The target was a SUKH-3 domain containing protein from Actinomycetes.

Target sequence: MASRFGRLPDGWTLARVAQVAMAEDAALMPLHTPVLLDGTPVQPSLIIQVGGLCVVREDGYLVGGMDDSGVISCWASYGDDLADVLRGL

Starting nanobody, numbered sequentially along the chain: EVQLVESGGGVVQPGGSLRLSCAASGSNSRRVVMYWYRQAAGIERELIATIRDSGSTYYVDSVKGRFTISRDNSENTMYLQMNSLRAEDTGLYYCAAIVIERLRAYTYWGQGTLVTVSS

Computed backbone of the complex, before any changes:
């Protein structure tokens, strides 16, 4: 049971995420990780760390970075297609 | 590297208007989001408005309906139209930008422009 972590969309793996983003690796992060959009908490359904960035699904995909205290601050919205988001990184 | 320069601050009476500008120069790296922050004396900077490369915007409740953020990509300039100004809007106004390059995010700040709202 993976309720602590989100699920990638059908047909995706972390290896594919890393490949599409041209990153060395990718990792899922726990859903309880604090995530802010414009200073306001959001409730993510998926959090992926890709290089120095985080890709976060709430309704669509957001992109952000993690600070030293472990908080993800999101500053970009990229719609609903994970491949398009990853190619835009 | 990106440099951000604010302008348009000044002294204005309550109820008045100002238009701030934030001119970006340097690298044409992708600026995915730009912000306006303000800082009153003795208080930490607060985010007040956001504009993303998609065109979507965000405002803190205290400025909704009075302030409008906008962006002119042809001139590499972001604006903040401030209407119905109040004494509590007094402060140093900063622009900031997030630039993504090679899976890294970089934050750039301007030096600030002072807005004083006094009767």
């Amino acid at each position: 049971m993976a309720s602590r972590f989100g699920r990638l969309p059908d047909g995706w793996t972390l290896a594919r995420v890393a490949q599409v983003a041209m990153a060395e690796d990718a990792a899922l992060m726990p859903l309880h990780t604090p995530v802010l959009l414009d200073g306001t908490p959001v409730q993510p359904s998926l959090i992926i760390q890709v290089g120095g960035l985080c890709v976060v699904r709430e309704d669509g995909y957001l992109v952000g970075g993690m600070d030293d205290s472990g908080v993800i601050s999101c500053w970009a919205s990229y719609g609903d297609d994970l491949a398009d988001v990853l190619r835009g990184l | 590297e990106v440099q951000l320069v604010e302008s348009g601050g000044g002294v204005v009476q309550p109820g008045g208007s100002l238009r701030l500008s934030c001119a970006a120069s340097g690298s044409n790296s992708r600026r995915v989001v730009m912000y306006w922050y303000r800082q009153a004396a003795g208080i930490e900077r607060e985010l007040i408005a956001t504009i993303r490369d998609s065109g979507s915007t965000y405002y803190v409740d205290s400025v909704k309906g009075r302030f409008t953020i906008s962006r002119d990509n042809s001139e590499n300039t972001m604006y903040l139209q401030m209407n119905s100004l109040r004494a509590e809007d007094t402060g140093l106004y900063y622009c900031a930008a997030i630039v993504i390059e090679r899976l890294r995010a970089y934050t750039y700040w301007g030096q600030g422009t002072l807005v004083t709202v006094s009767s």

None of these binders was made or assayed, so every structure and binding effect is a prediction.

The first mutant was Y58H, in the binder's CDR2, where the tyrosine rested against target D38. For binding, the mutation was predicted to be about neutral, and the starting design remained the incumbent. Histidine lay against D38 too, which suggested that either ring could supply this contact.

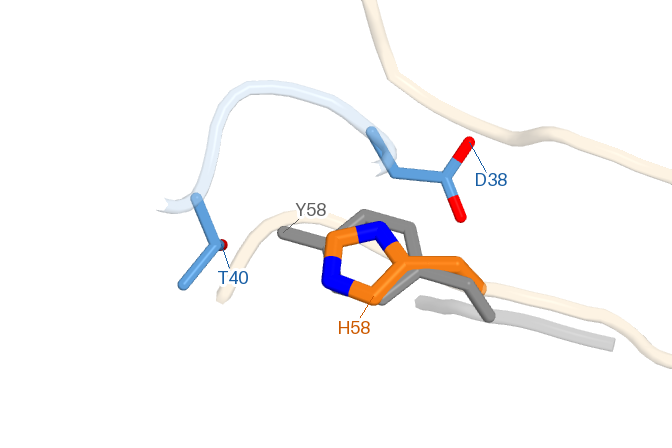
Y58H beside target D38 and T40, with the old side chain in gray, the new one in orange and target residues in blue. Only one of the repeated predictions is pictured each time, with dashes for its possible hydrogen bonds; the text goes by what most predictions agree on, which may be fewer bonds.

D53E lengthened a CDR2 aspartate that had no steady contact with the target. The mutant was predicted to bind more strongly and became the incumbent. The glutamate only grazed target Y78, while binder R30 lost its hydrogen bond and packing with that tyrosine. The extra methylene may have brought the acid within reach of Y78, but these contacts did not readily explain the gain.

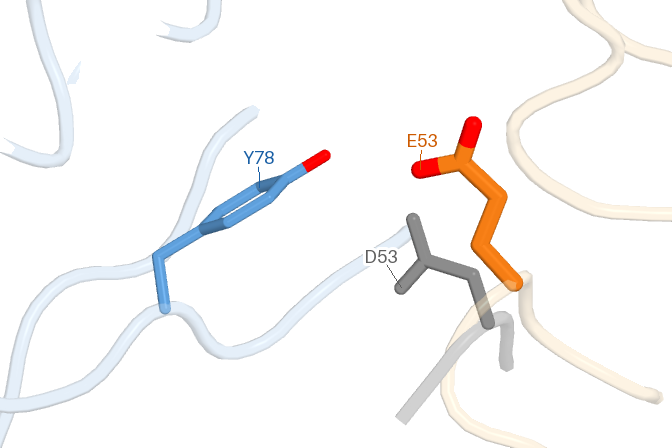
D53E beside target Y78.

R30W replaced a CDR1 arginine that hydrogen-bonded to the backbone of target G88. The computed change in binding was a decrease, so R30 stayed. Tryptophan packed against target Y78, and binder V32 and I100 picked up target A76 and L89, respectively. However, the G88 bond disappeared, as did the contacts of binder L47 and T50 with target D38. The added packing apparently did not repay those losses.

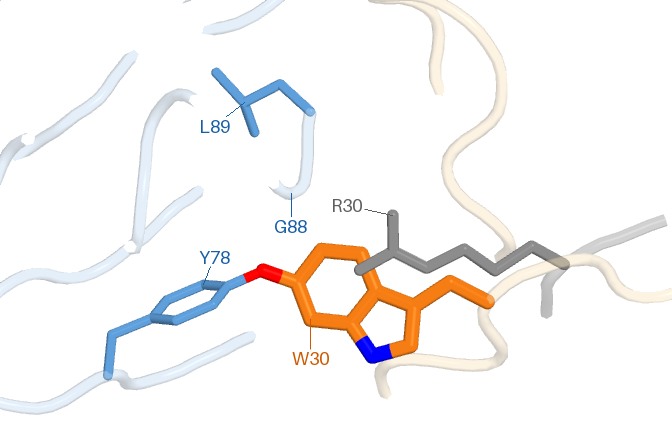
R30W with target Y78, G88 and L89.

L103Y changed a CDR3 leucine that packed against target A23 and L89 and shared a backbone-to-backbone hydrogen bond with target G52. Against the incumbent, its modelled binding was judged far worse, and it was dropped. The mutant could not be placed on the target with confidence, so its contacts were unknown. A long, rigid phenol may not have fitted the space that held leucine.

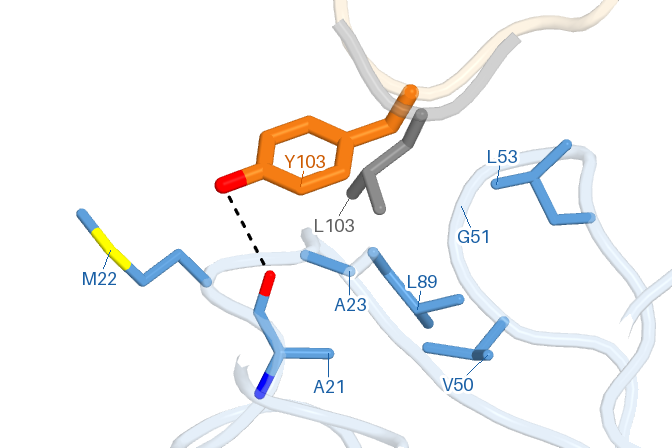
L103Y among target A21, M22, A23, V50, G51, L53 and L89.

R52Y replaced the CDR2 arginine that formed a salt bridge with target D38 and a hydrogen bond to the backbone of target W75. The mutation was predicted to be detrimental to binding and was not kept. Tyrosine hydrogen-bonded to D38 and leaned on W75, while binder R30 and I100 gained packing with target G88 and L89, respectively. Losing the salt bridge, the backbone bond and binder T50's hydrogen bond to D38 probably outweighed those additions.

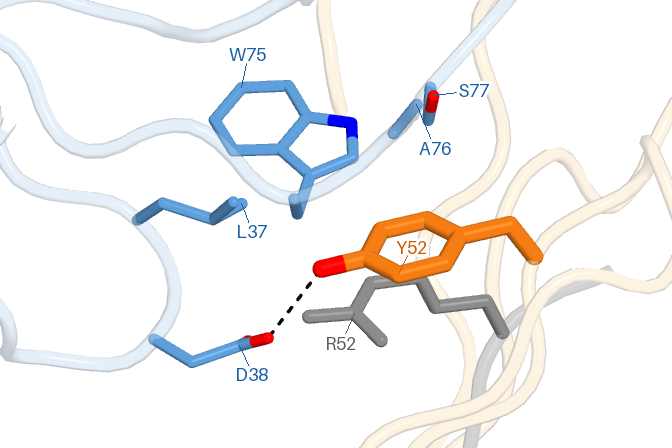
R52Y with target L37, D38, W75, A76 and S77.

V33A trimmed a CDR1 valine that lay against target W75. This mutant was expected to bind more tightly, and the incumbent became V33A+D53E. Alanine still packed against W75, and no contact changed elsewhere, leaving the cause uncertain. One reading was that a methyl group sat more comfortably against the indole ring than a branched side chain did.

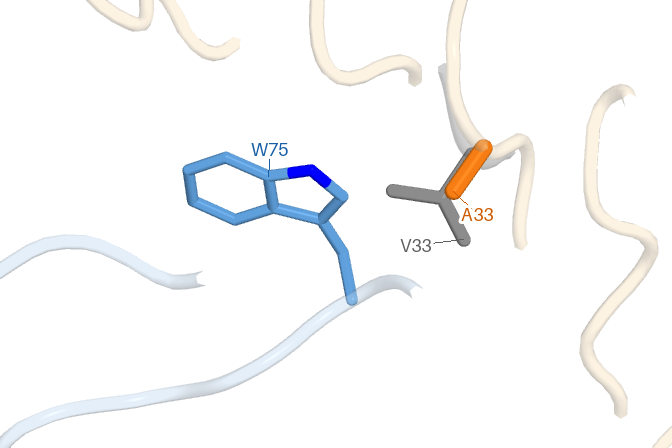
V33A beside target W75.

R52K substituted lysine for the arginine that bridged to target D38 and bonded to the target's W75 backbone. The predicted effect was a large decrease in binding, and arginine was retained. Lysine kept the salt bridge and packed against W75, but the backbone bond was gone, along with binder T50's bond to D38. Positive charge alone seemed insufficient: arginine's flat guanidinium can donate hydrogen bonds across a wider span than lysine's single amine.

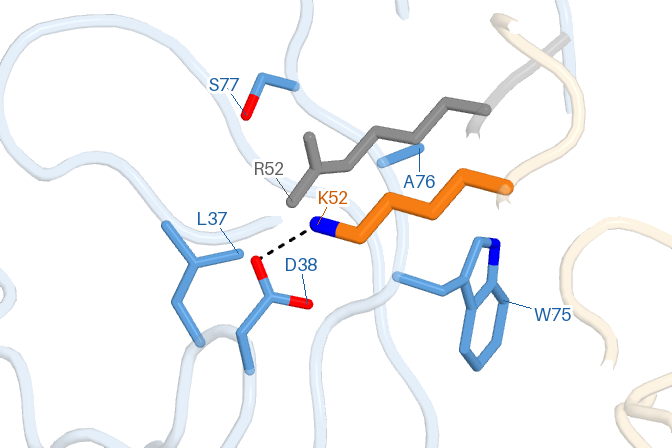
R52K with target L37, D38, W75, A76 and S77.

L103Y was tried on the V33A+D53E incumbent, whose leucine still touched target A23 and L89 and paired with the backbone of target G52. Its predicted binding was rated far below the incumbent's, and leucine stayed. Again no reliable placement emerged, suggesting that the smaller residue in CDR1 had done nothing to accommodate tyrosine in CDR3.

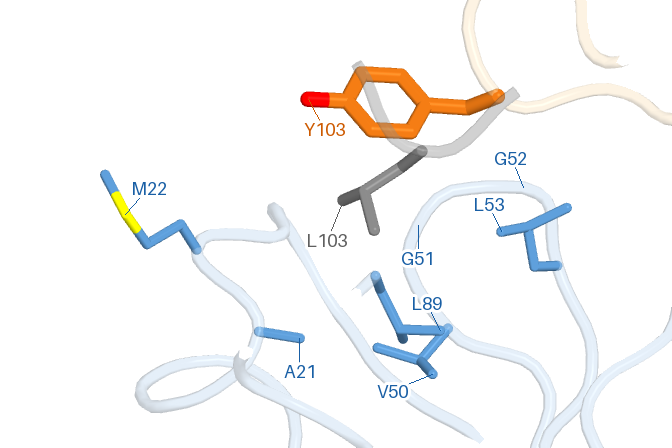
L103Y among target A21, M22, V50, G51, G52, L53 and L89.

Y35T shortened a tyrosine at the end of CDR1 that only brushed target D38 and W75. As far as modelled binding went, the mutation was beneficial, and the incumbent became V33A+Y35T+D53E. Threonine made no steady contact with the target, so no new interaction accounted for the gain. Removing a bulky, little-used ring may have let its neighbours settle around D38 and W75.

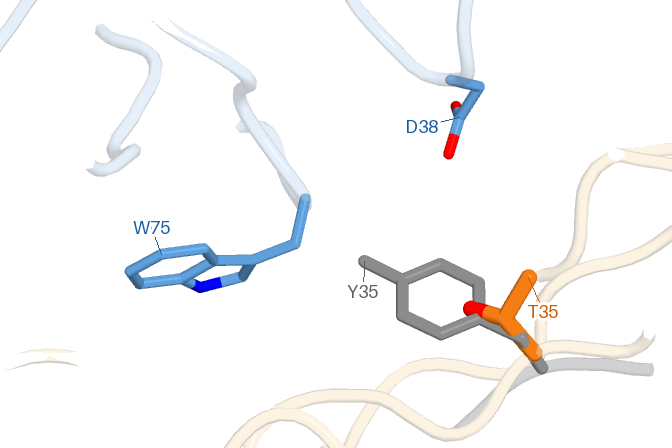
Y35T with target D38 and W75.

V32W enlarged a CDR1 valine that packed against target W75. The mutant was predicted to bind much less strongly and was set aside. Tryptophan reached target V63, A76 and L89 as well as W75, while binder R52 lost the packing it had by then acquired against A76. Touching more of the target did not help, possibly because the large ring crowded the interface and disturbed the arginine.

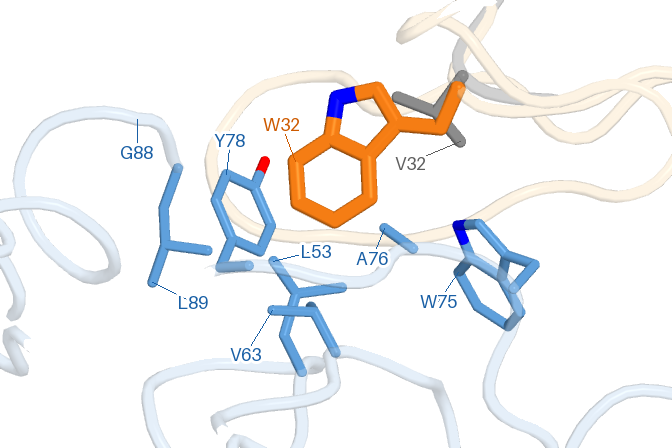
V32W among target L53, V63, W75, A76, Y78, G88 and L89.

L103F put phenylalanine in place of the CDR3 leucine, which sat against target A23 and L89 with its backbone bonded to target G52. The computed result was a steep drop in binding, and the incumbent stood. As with tyrosine, the bound arrangement was too uncertain to interpret. Since phenylalanine lacks the hydroxyl, the size or flat shape of the ring was the likelier problem for both.

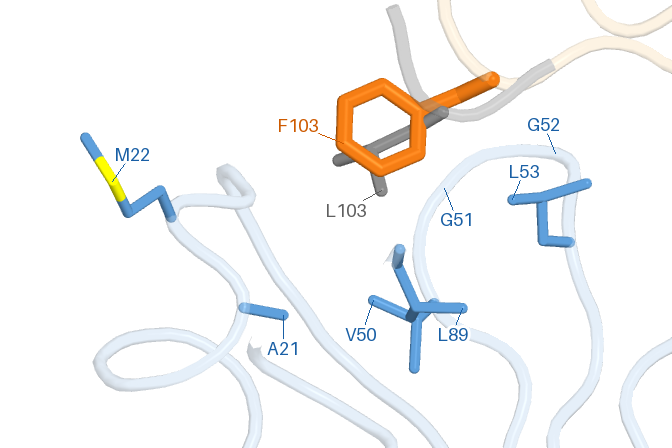
L103F among target A21, M22, V50, G51, G52, L53 and L89.

A105V added two methyl groups to a CDR3 alanine that touched target W75. Compared with the incumbent, its predicted binding was judged better, and V33A+Y35T+D53E+A105V was carried forward. Valine kept the W75 contact and also reached target L53. It probably filled spare room on the hydrophobic patch formed by those two residues, where binder I100 already packed.

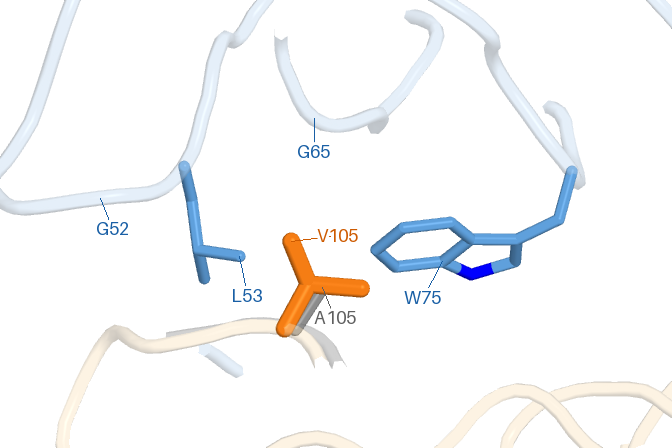
A105V with target G52, L53, G65 and W75.

R52T shortened the CDR2 arginine, which held its salt bridge to target D38, bonded to the backbone of target W75 and packed against target A76. The mutation was predicted to be highly detrimental to binding and was discarded. Threonine merely skimmed W75 and A76 and made neither polar interaction, presumably for lack of reach and charge. Tyrosine, lysine and threonine had all lost the W75 backbone bond, pointing to it as part of arginine's advantage.

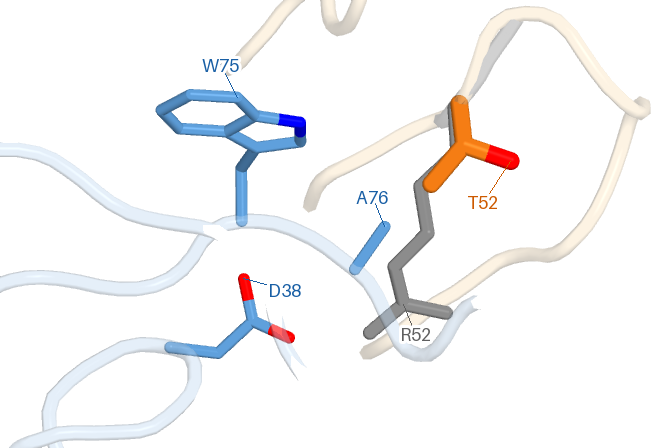
R52T with target D38, W75 and A76.

A33V restored the original valine in CDR1, where alanine rested on target W75. The mutant was expected to bind far more weakly, so alanine stayed. Valine also touched W75, but binder R52 shifted its packing from target A76 to W75, binder L47 left target D38, and binder E53 lost a hydrogen bond that it made to target Y78 in the incumbent. The extra bulk seemed to unsettle the surrounding interface, in keeping with the earlier preference for alanine.

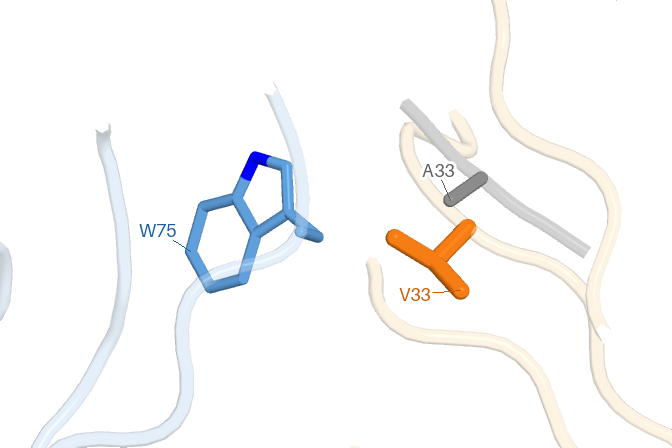
A33V beside target W75.

L103Y was then made with Y35T+A105V also present, replacing the leucine that still contacted target A23, L89 and the G52 backbone. The predicted change was a large loss of binding, and the mutation was rejected. Once more there was no trustworthy model of the complex. The same result on different backgrounds suggested a local problem with fitting the ring.

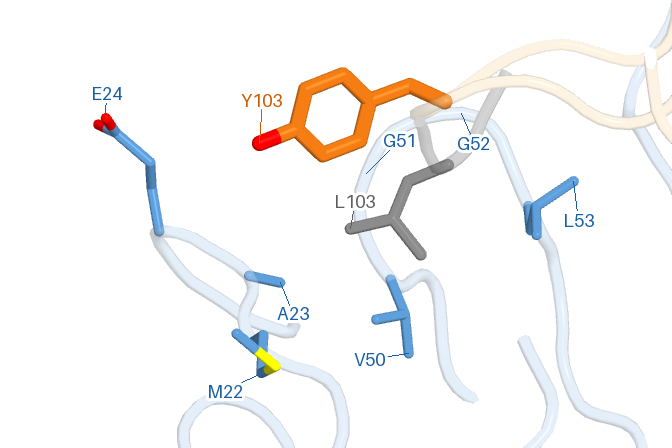
L103Y, laid onto the earlier design's pose, with target M22, A23, E24, V50, G51, G52 and L53.

R104S replaced a CDR3 arginine that made only glancing contact with target L53. Its modelled binding was judged roughly equivalent to the incumbent's, and the incumbent was kept. Serine touched L53 just as lightly, so neither the length nor the charge of this side chain appeared to matter much.

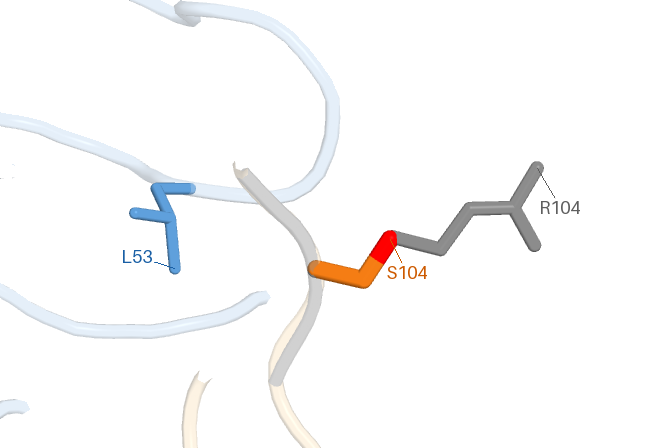
R104S beside target L53.

The best design overall was V33A+Y35T+D53E+A105V. It was predicted to bind far better than the starting nanobody, and its interface was modelled with confidence.

Final sequence: EVQLVESGGGVVQPGGSLRLSCAASGSNSRRVAMTWYRQAAGIERELIATIRESGSTYYVDSVKGRFTISRDNSENTMYLQMNSLRAEDTGLYYCAAIVIERLRVYTYWGQGTLVTVSS

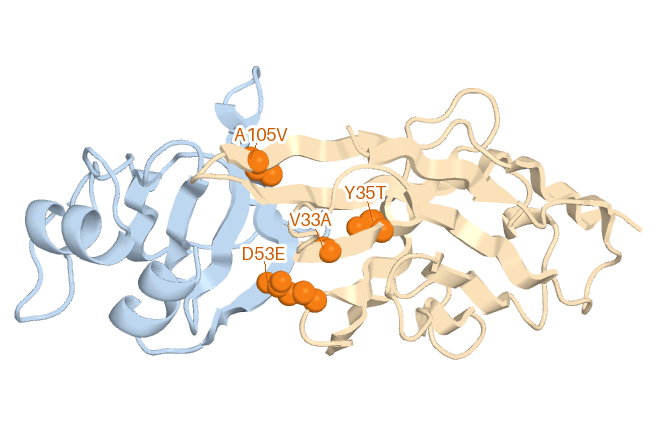
The whole final complex, with the target in pale blue, the binder in pale orange and the side chains that differ from the start as orange spheres.

The predictions favored a binder that surrounded target W75 with closely fitted aliphatic side chains: V32, A33, I98, I100 and V105, the last two also covering target L53. The preferred size depended on the position. Alanine beat valine at 33, valine beat alanine at 105, and valine was much better than tryptophan at 32. Nearby at 35, threonine was preferred to tyrosine despite making no steady contact. Binder I98 and I100 were never varied, so the case for them rested on their contacts alone.

Two further binder positions appeared to anchor the interface. Position 52 called for arginine, which paired with target D38 while bonding to the W75 backbone and packing against A76. Position 103 called for leucine, set against target A23 and L89 with its backbone bonded to G52. Around these, the models preferred binder R30, bonded to the backbone of target G88, and binder E53, within hydrogen-bonding reach of target Y78. Binder Y58 and framework L47 both lay against target D38. Histidine at 58 and serine at 104 were tolerated without a clear gain.

The changes to avoid, on these predictions, were aromatic rings at binder position 103, tryptophan at 30 or 32, a return to valine at 33, and replacement of R52, even by lysine.